Scientist: A methionine, flexible and greasy, sits on a helix at the site where this nanobody meets its target, a winged helix-turn-helix domain-containing protein from Nocardia amikacinitolerans.

Target: MCATEFGLLEYLMVNAERVVSKQQIIDRVRGGEKGRDGRVVETFISQLRRKVDTGHPPPIHAIRGVGYTLRLTSDRS

Starting nanobody: QVQLQESGGGLVQAGGSLRLSCAASGTISRIHLSGWYRQAPGKEREFVATIDSDGSPLYADSVKGRFTISRDNAKNTVYLQMNSLKPEDTAVYYCAVADYYYYLLAYWGQGTQVTVSS

Predicted structure:
């Protein structure tokens, strides 16, 4: 069994730029070690976002009342 | 900062093959997820394949058995081998990277056109 946070990142990557609901995330990580509570999702999201203290915006965005999205940066330099 | 450059696209007849490459320049960790996505005209960008740092792939159902994702860590390059191509595979193909070793960074490439004629 892979770490649940890696599976969450993979799920967000599969759905890059799309909003996934908290319930979809719970269902995706269901059967893992962390159980099926929405607070588990928030904990995993926080761990993935951990201390981004550079000038870069955090790539995981919470969409209030809807869910989360992984936004990727385009480099057009 | 990381820049991603796709290459290997082109025009091919149905049933043919192409191999796409995505080269990363700049600083990227050895532990990251890489993926390929595609966008046909008038459609949303859709997932094609991902590969993790251990080489474990995941594919969209529409490409399973025809496409193979792989990576060369020494070159910071990810490949998409596309076999048995269909006109429905015609799209701009984008690579993407999510690097999460120290903190999470996520990038798109610029895209490469694949056109499959019938």
């Amino acid at each position: 069994m892979c770490a649940t946070e890696f599976g969450l990142l993979e799920y967000l990557m599969v759905n890059a730029e799309r909003v996934v609901s908290k319930q979809q995330i719970i269902d995706r990580v269901r059967g893992g070690e962390k159980g099926r509570d929405g607070r588990v999702v928030e904990t995993f999201i926080s761990q993935l976002r951990r201390k981004v203290d550079t000038g870069h915006p955090p790539p995981i965005h919470a969409i209030r009342g809807v869910g989360y999205t992984l936004r990727l940066t385009s480099d057009r330099s | 900062q990381v820049q991603l450059q796709e290459s290997g696209g082109g025009l091919v007849q149905a049933g043919g093959s192409l191999r796409l490459s995505c080269a990363a320049s700049g600083t990227i960790s050895r532990i990251h997820l890489s993926g390929w996505y595609r966008q046909a005209p008038g459609k949303e960008r859709e997932f094609v394949a991902t590969i993790d740092s251990d080489g474990s792939p995941l594919y969209a159902d529409s490409v399973k058995g025809r496409f193979t994702i792989s990576r060369d860590n020494a070159k910071n390059t990810v490949y998409l081998q596309m076999n048995s191509l269909k006109p429905e595979d015609t799209a701009v193909y984008y690579c993407a990277v999510a690097d999460y070793y120290y903190y999470l960074l996520a990038y798109w490439g610029q895209g490469t056109q694949v056109t499959v004629s019938s």

Colleague: That is the target's Met13, numbering sequentially along each chain rather than by an antibody scheme. All the structures here are computed, and every verdict on binding is a prediction drawn from them, not a measurement. The nanobody meets the site with its three CDR loops and part of its framework. Each mutant is compared with the running best, initially this starting design.

Scientist: Would Ala96Leu be expected to compromise the nanobody's hold?

Colleague: Yes, the predicted loss is severe. Ala96, at the base of CDR3, only grazes the target's Met13 and Leu72, and the mutant has no reliable pose. There may be no room for leucine.

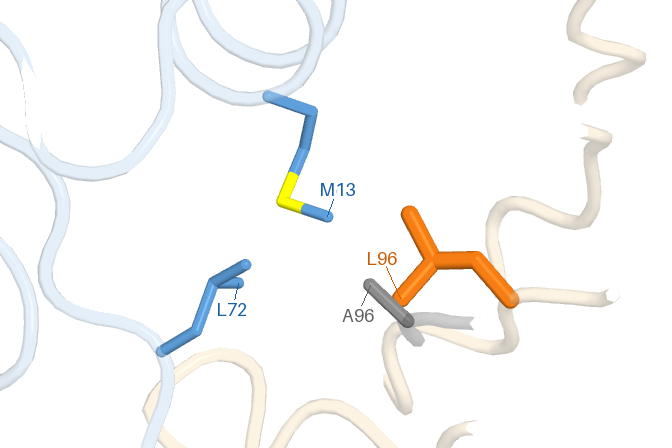
Ala96Leu beside the target's Met13 and Leu72, with the old side chain gray, the new one orange and target residues blue. Here and below, any dashes link polar atoms that lie close in one sampled model; the description keeps to bonds found in a majority of the models.

Scientist: What is the net effect of Leu104Gln?

Colleague: A predicted loss. Leu104 in CDR3 rests against the target's Leu9, Pro59 and Ile60, all nonpolar. The mutant's placement is uncertain, but a polar amide plausibly suits those neighbours poorly.

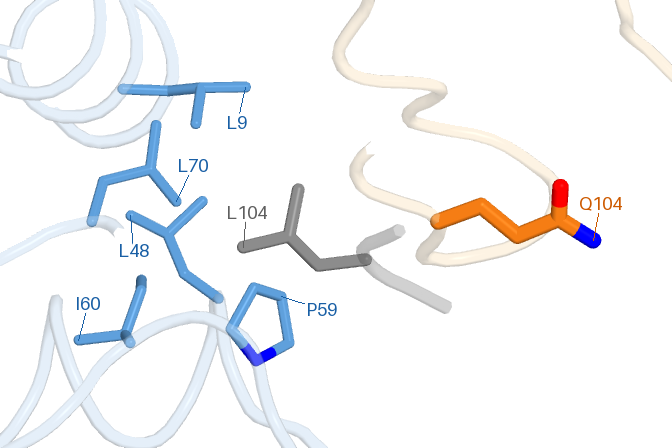
Leu104Gln laid onto the earlier pose, near the target's Leu9, Leu48, Pro59, Ile60 and Leu70.

Scientist: Is a mutant with Ile31Arg, Leu105Tyr and Ala106Gly worth synthesizing, going by its predicted affinity?

Colleague: No, it is predicted to bind worse. Ile31 in CDR1 has no stable contact. In CDR3, Leu105 touches the target's His56, while Ala106 meets Leu72 and pairs backbones with Thr73. The mutant doesn't dock convincingly, and no single substitution can be blamed.

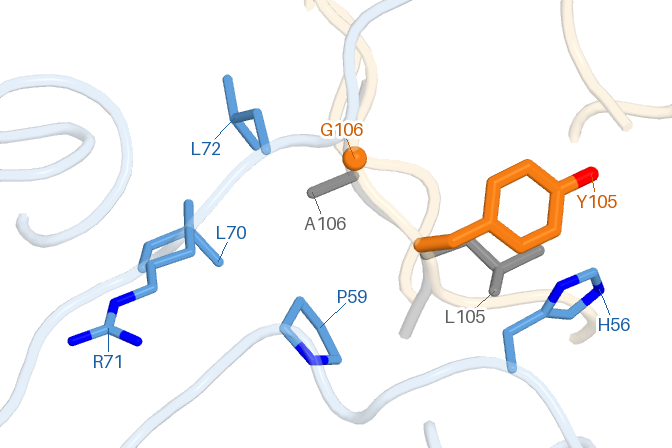
Ala106Gly and Leu105Tyr near the target's His56, Pro59 and Leu72.

Scientist: Does Leu105Tyr with Ala106Gly and Tyr107Gly outperform the running best?

Colleague: It is predicted to underperform, with no dependable pose. This also strips away the CDR3 ring that lies against the target's Thr73. Consecutive glycines might loosen the stretch that pairs with the target's backbone.

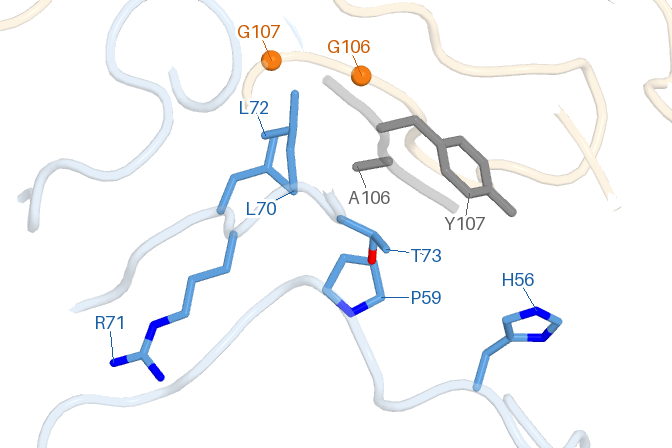
Ala106Gly and Tyr107Gly laid onto the earlier pose, near the target's His56, Leu72 and Thr73.

Scientist: How would you characterise Leu58Gln, Val97Ser and Tyr102Trp together?

Colleague: Very unfavourable in the prediction. Leu58 in CDR2 leans on the target's Glu10. In CDR3, Val97 brushes Met13 and Leu72, and Tyr102 has no consistent partner. Making two nonpolar positions polar could cost packing, but the unresolved pose leaves the cause open.

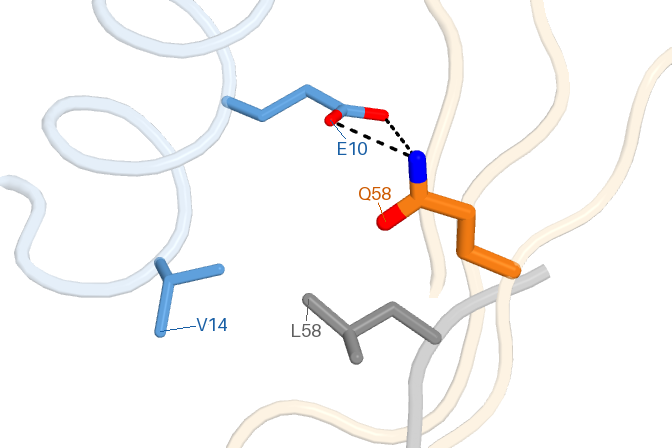
Leu58Gln beside the target's Glu10 and Val14.

Scientist: Does Tyr100His strengthen the modelled hold?

Colleague: No, predicted binding gets much weaker. Tyr100 in CDR3 lies against Phe6 and Leu9 on the target's helix. Histidine's smaller, more polar ring may cover them less well, though the model can't place this mutant reliably.

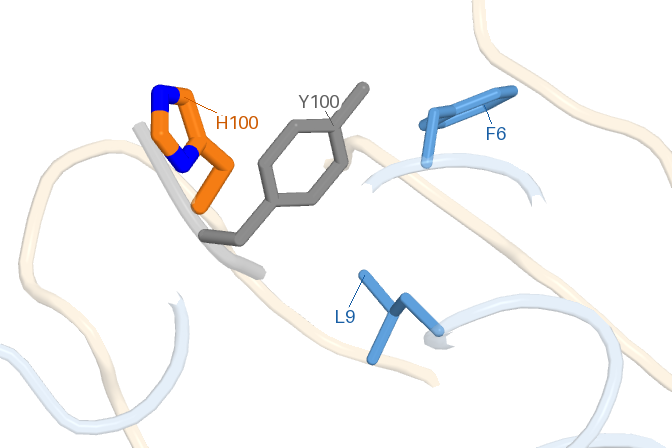
Tyr100His laid onto the earlier pose, beside the target's Phe6 and Leu9.

Scientist: Would Asp52Phe be expected to compromise binding?

Colleague: Yes, the prediction is a large loss. Asp52 in CDR2 touches the target's Phe6, so another ring looks like a natural partner, yet no clear pose emerges. Phenylalanine may be too bulky, or the aspartate may help shape its loop.

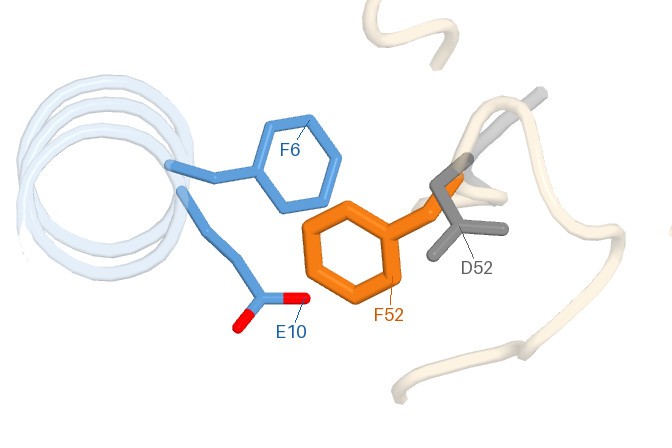
Asp52Phe laid onto the earlier pose, beside the target's Phe6 and Glu10.

Scientist: What is the net effect of Tyr107His?

Colleague: A computed loss in binding. The tyrosine rests on the target's Thr73, and with histidine the docking becomes uncertain. Perhaps this position needs a broader ring.

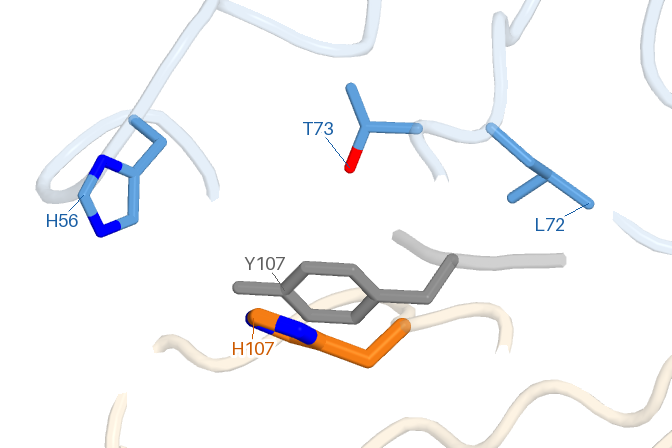
Tyr107His near the target's His56, Leu72 and Thr73.

Scientist: Is Ala98Leu with Ala106Gly and Tyr107Trp worth making?

Colleague: Yes, it is predicted to bind better, and it becomes the running best. In CDR3, Ala98 touches only the target's Met13, whereas leucine also reaches Leu9 and Leu70, apparently filling a hydrophobic hollow. Gly106 gives up Leu72 but adds hydrogen bonding to Thr73, and Trp107 still covers that threonine. Leu105 slips off His56. The extra packing is an attractive explanation, but the credit belongs to the set.

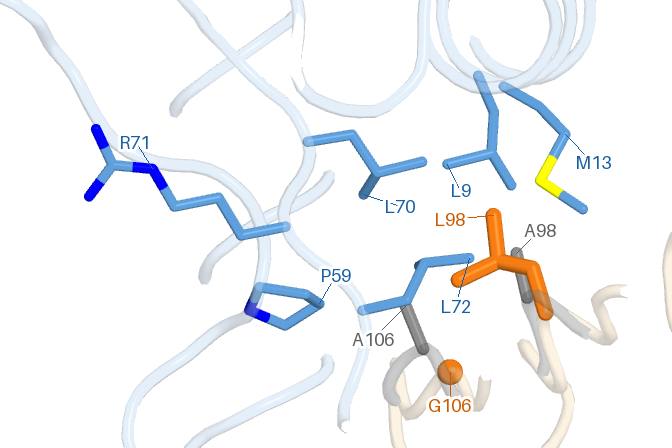
Ala106Gly and Ala98Leu among the target's Leu9, Met13, Leu70 and Leu72.

Scientist: Does adding Asp52Phe, Leu98Thr and Tyr100Val outperform that design?

Colleague: No, it is predicted to fall far short, without a trustworthy pose. Leu98 and Tyr100 together cover the target's Met1, Phe6, Leu9, Met13 and Leu70, and smaller residues probably leave gaps. Removing Asp52's charge near the target's Glu10 doesn't rescue the combination.

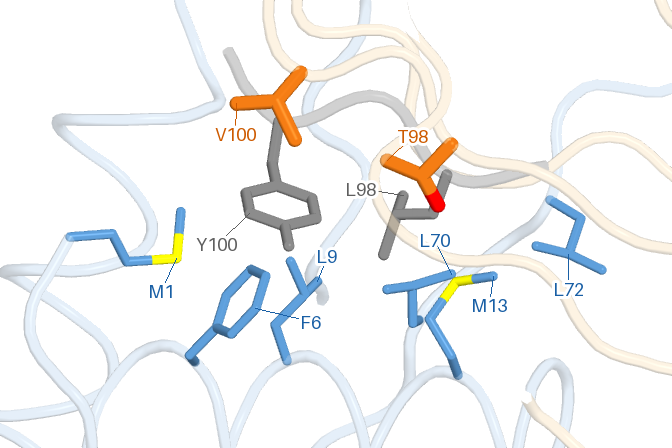
Tyr100Val and Leu98Thr near the target's Met1, Phe6, Leu9, Met13 and Leu70.

Scientist: How would you characterise Leu104Asp?

Colleague: Strongly unfavourable for modelled binding. The leucine now nestles among the target's Leu9, Val52, Pro59 and Ile60, and the mutant finds no settled position. Burying a charge there should be costly. Together with the glutamine result, this suggests the position needs a hydrophobic side chain.

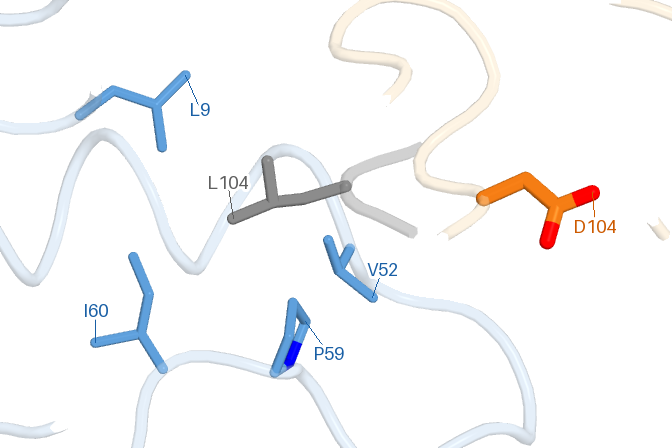
Leu104Asp laid onto the earlier pose, among the target's Leu9, Val52, Pro59 and Ile60.

Scientist: Do Ile31Arg, His32Ser and Leu105Tyr strengthen the modelled hold?

Colleague: Yes, predicted binding strengthens, and all three are carried forward. Neither CDR1 position contacts the target consistently, before or after. Tyr105 reaches the target's His56, which Leu105 no longer does, and that ring contact may help. Ile31Arg and Leu105Tyr also appear in an earlier losing mutant, so their value may depend on the surrounding residues.

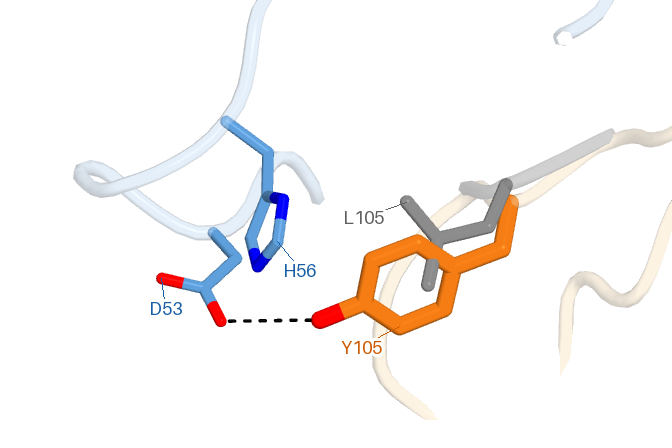
Leu105Tyr beside the target's Asp53 and His56.

Scientist: Would Leu98Ile be expected to compromise the hold?

Colleague: Yes, it is predicted to weaken it. Isoleucine keeps the target's Leu9, Met13 and Leu70 and even adds Leu72, so the contacts don't explain the loss. Branching closer to the backbone may fit less comfortably.

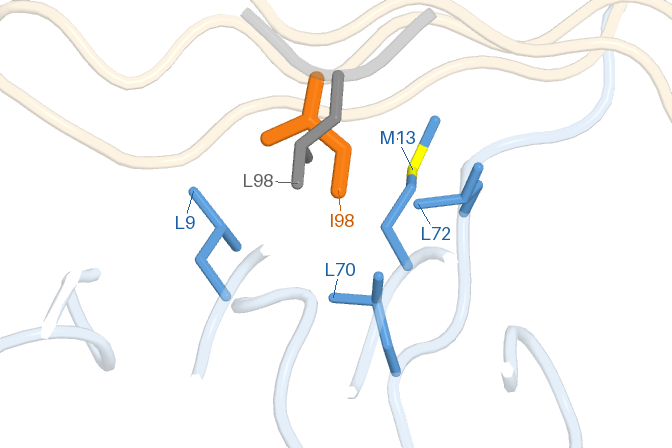
Leu98Ile among the target's Leu9, Met13, Leu70 and Leu72.

Scientist: What is the net effect of Tyr100Val alone?

Colleague: A predicted loss. Valine still touches the target's Met1, Phe6 and Leu9, but presumably covers less of them, and the nanobody's Gly106 loses some hydrogen bonding to Thr73. As with histidine, a smaller side chain seems a poor replacement.

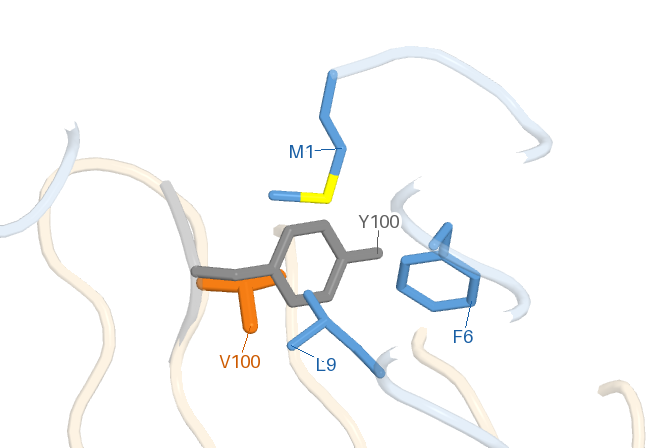
Tyr100Val beside the target's Met1, Phe6 and Leu9.

Scientist: Is Leu98Thr with Tyr102Asn and Tyr103Phe worth synthesizing?

Colleague: No, it is expected to bind far worse, and its pose is unclear. Within CDR3, Tyr102 skims the target's Lys51, while Tyr103 lies along Lys51, Val52 and Asp53. I suspect the small, polar threonine in Leu98's hydrophobic hollow, but that substitution is never isolated.

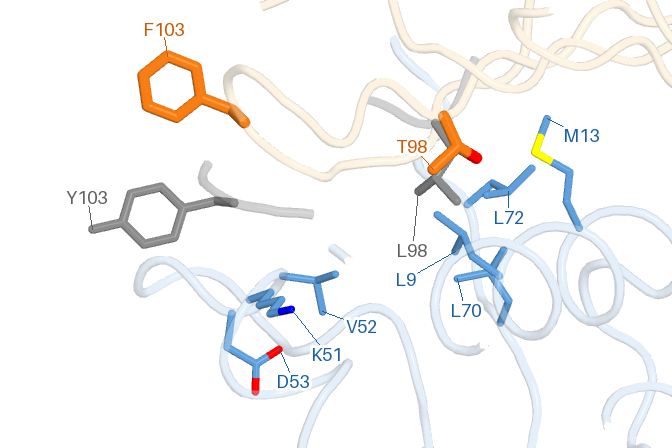
Leu98Thr and Tyr103Phe near the target's Leu9, Met13, Lys51, Val52, Asp53 and Leu70.

Scientist: Does Thr50Pro with Leu58Ala and Ala96Pro beat the running best?

Colleague: No, it is expected to trail badly, with no credible docking. Thr50 in CDR2 and Ala96 only brush the target around Met13, and shortening Leu58 probably gives up its contact with Glu10. Prolines lack a backbone hydrogen-bond donor and could disturb the nanobody's own strands.

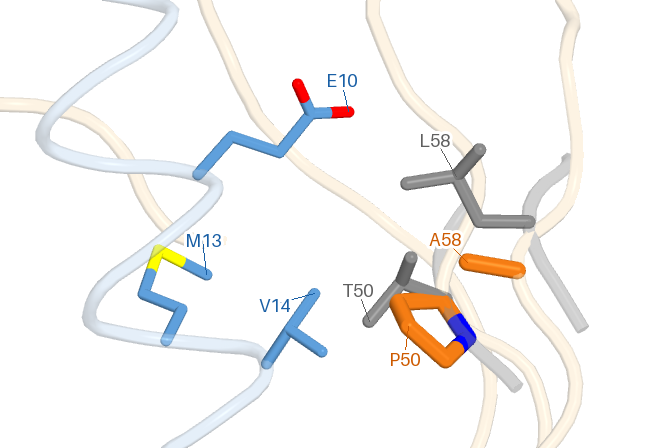
Leu58Ala and Thr50Pro near the target's Glu10, Met13 and Val14.

Scientist: How would you characterise Tyr101Gly?

Colleague: Favourable: predicted binding improves, making this the running best. Tyr101 in CDR3 has no lasting contact, whereas the glycine's backbone hydrogen-bonds to Lys51 in a target loop. In this model, the backbones of the nanobody's Tyr102 and Leu104 also bond to Lys51. Glycine's flexibility may let CDR3 settle against that loop.

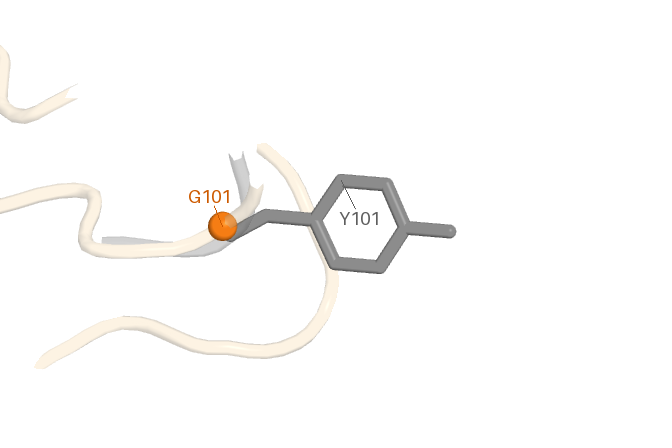
Tyr101Gly, with no target residue close enough to be drawn.

Scientist: Do Tyr105Leu, Gly106Val and Trp107Met strengthen the predicted hold?

Colleague: No, modelled binding gets much weaker. Leu105 keeps the target's His56 but loses the tyrosine's hydrogen bond to Asp53. Val106 touches Pro59 and Leu72 at the expense of backbone pairing with Thr73, and Met107 drifts off that threonine. Elsewhere, the nanobody's Tyr37 and Asp52 gain packing, but its Arg45 loses a hydrogen bond to the target's Arg18, Tyr103 leaves Asp53 and Leu104 leaves Leu9. The new contacts apparently can't make up for those losses.

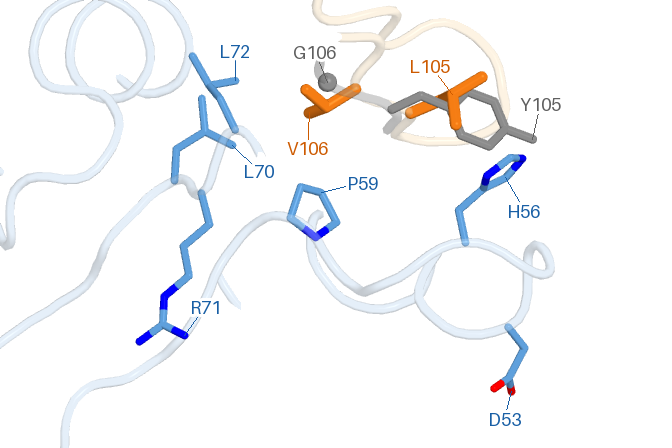
Gly106Val and Tyr105Leu near the target's Asp53, His56, Pro59 and Leu72.

Scientist: Which design comes out best overall?

Colleague: The one carrying Ile31Arg, His32Ser, Ala98Leu, Tyr101Gly, Leu105Tyr, Ala106Gly and Tyr107Trp. It is predicted to bind far better than the start, with a confidently modelled interface.

Final nanobody: QVQLQESGGGLVQAGGSLRLSCAASGTISRRSLSGWYRQAPGKEREFVATIDSDGSPLYADSVKGRFTISRDNAKNTVYLQMNSLKPEDTAVYYCAVLDYGYYLYGWWGQGTQVTVSS

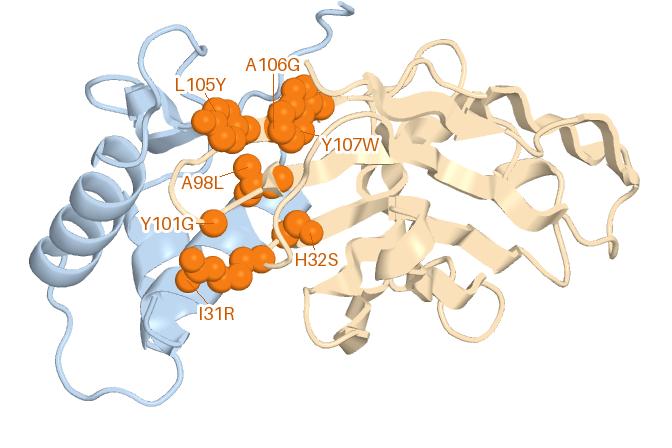
The whole final complex, with the target pale blue, the nanobody pale orange and side chains that differ from the start as orange spheres.

Scientist: So what does this target want from a binder?

Colleague: The predictions favour hydrophobic cover from CDR3: leucine at 98 against the target's Leu9, Met13 and Leu70, a large aromatic at 100 over Phe6, and leucine at 104 against Pro59 and Ile60. They also favour backbone hydrogen bonds, from Gly101 to the target's Lys51 and from Gly106 to Thr73. Tyrosine at 105 suits Asp53 and His56, and a broad ring at 107 suits Thr73, although the gains at 98 and 105 to 107 come only in combinations.

The framework supplies contacts that no substitution tests directly. The nanobody's Tyr37 bonds to the backbone of the target's Met13, Glu44 forms a salt bridge with Arg18, and Trp108 lies against Ala16, Glu17 and Leu72 while pairing backbones with Thr73.

The models argue against polar or charged residues at the nanobody's position 104, smaller ones at 100, isoleucine at 98, leucine at 96 and phenylalanine at 52, and against trading the hydrogen bonds at 105 and 106 for more nonpolar contact.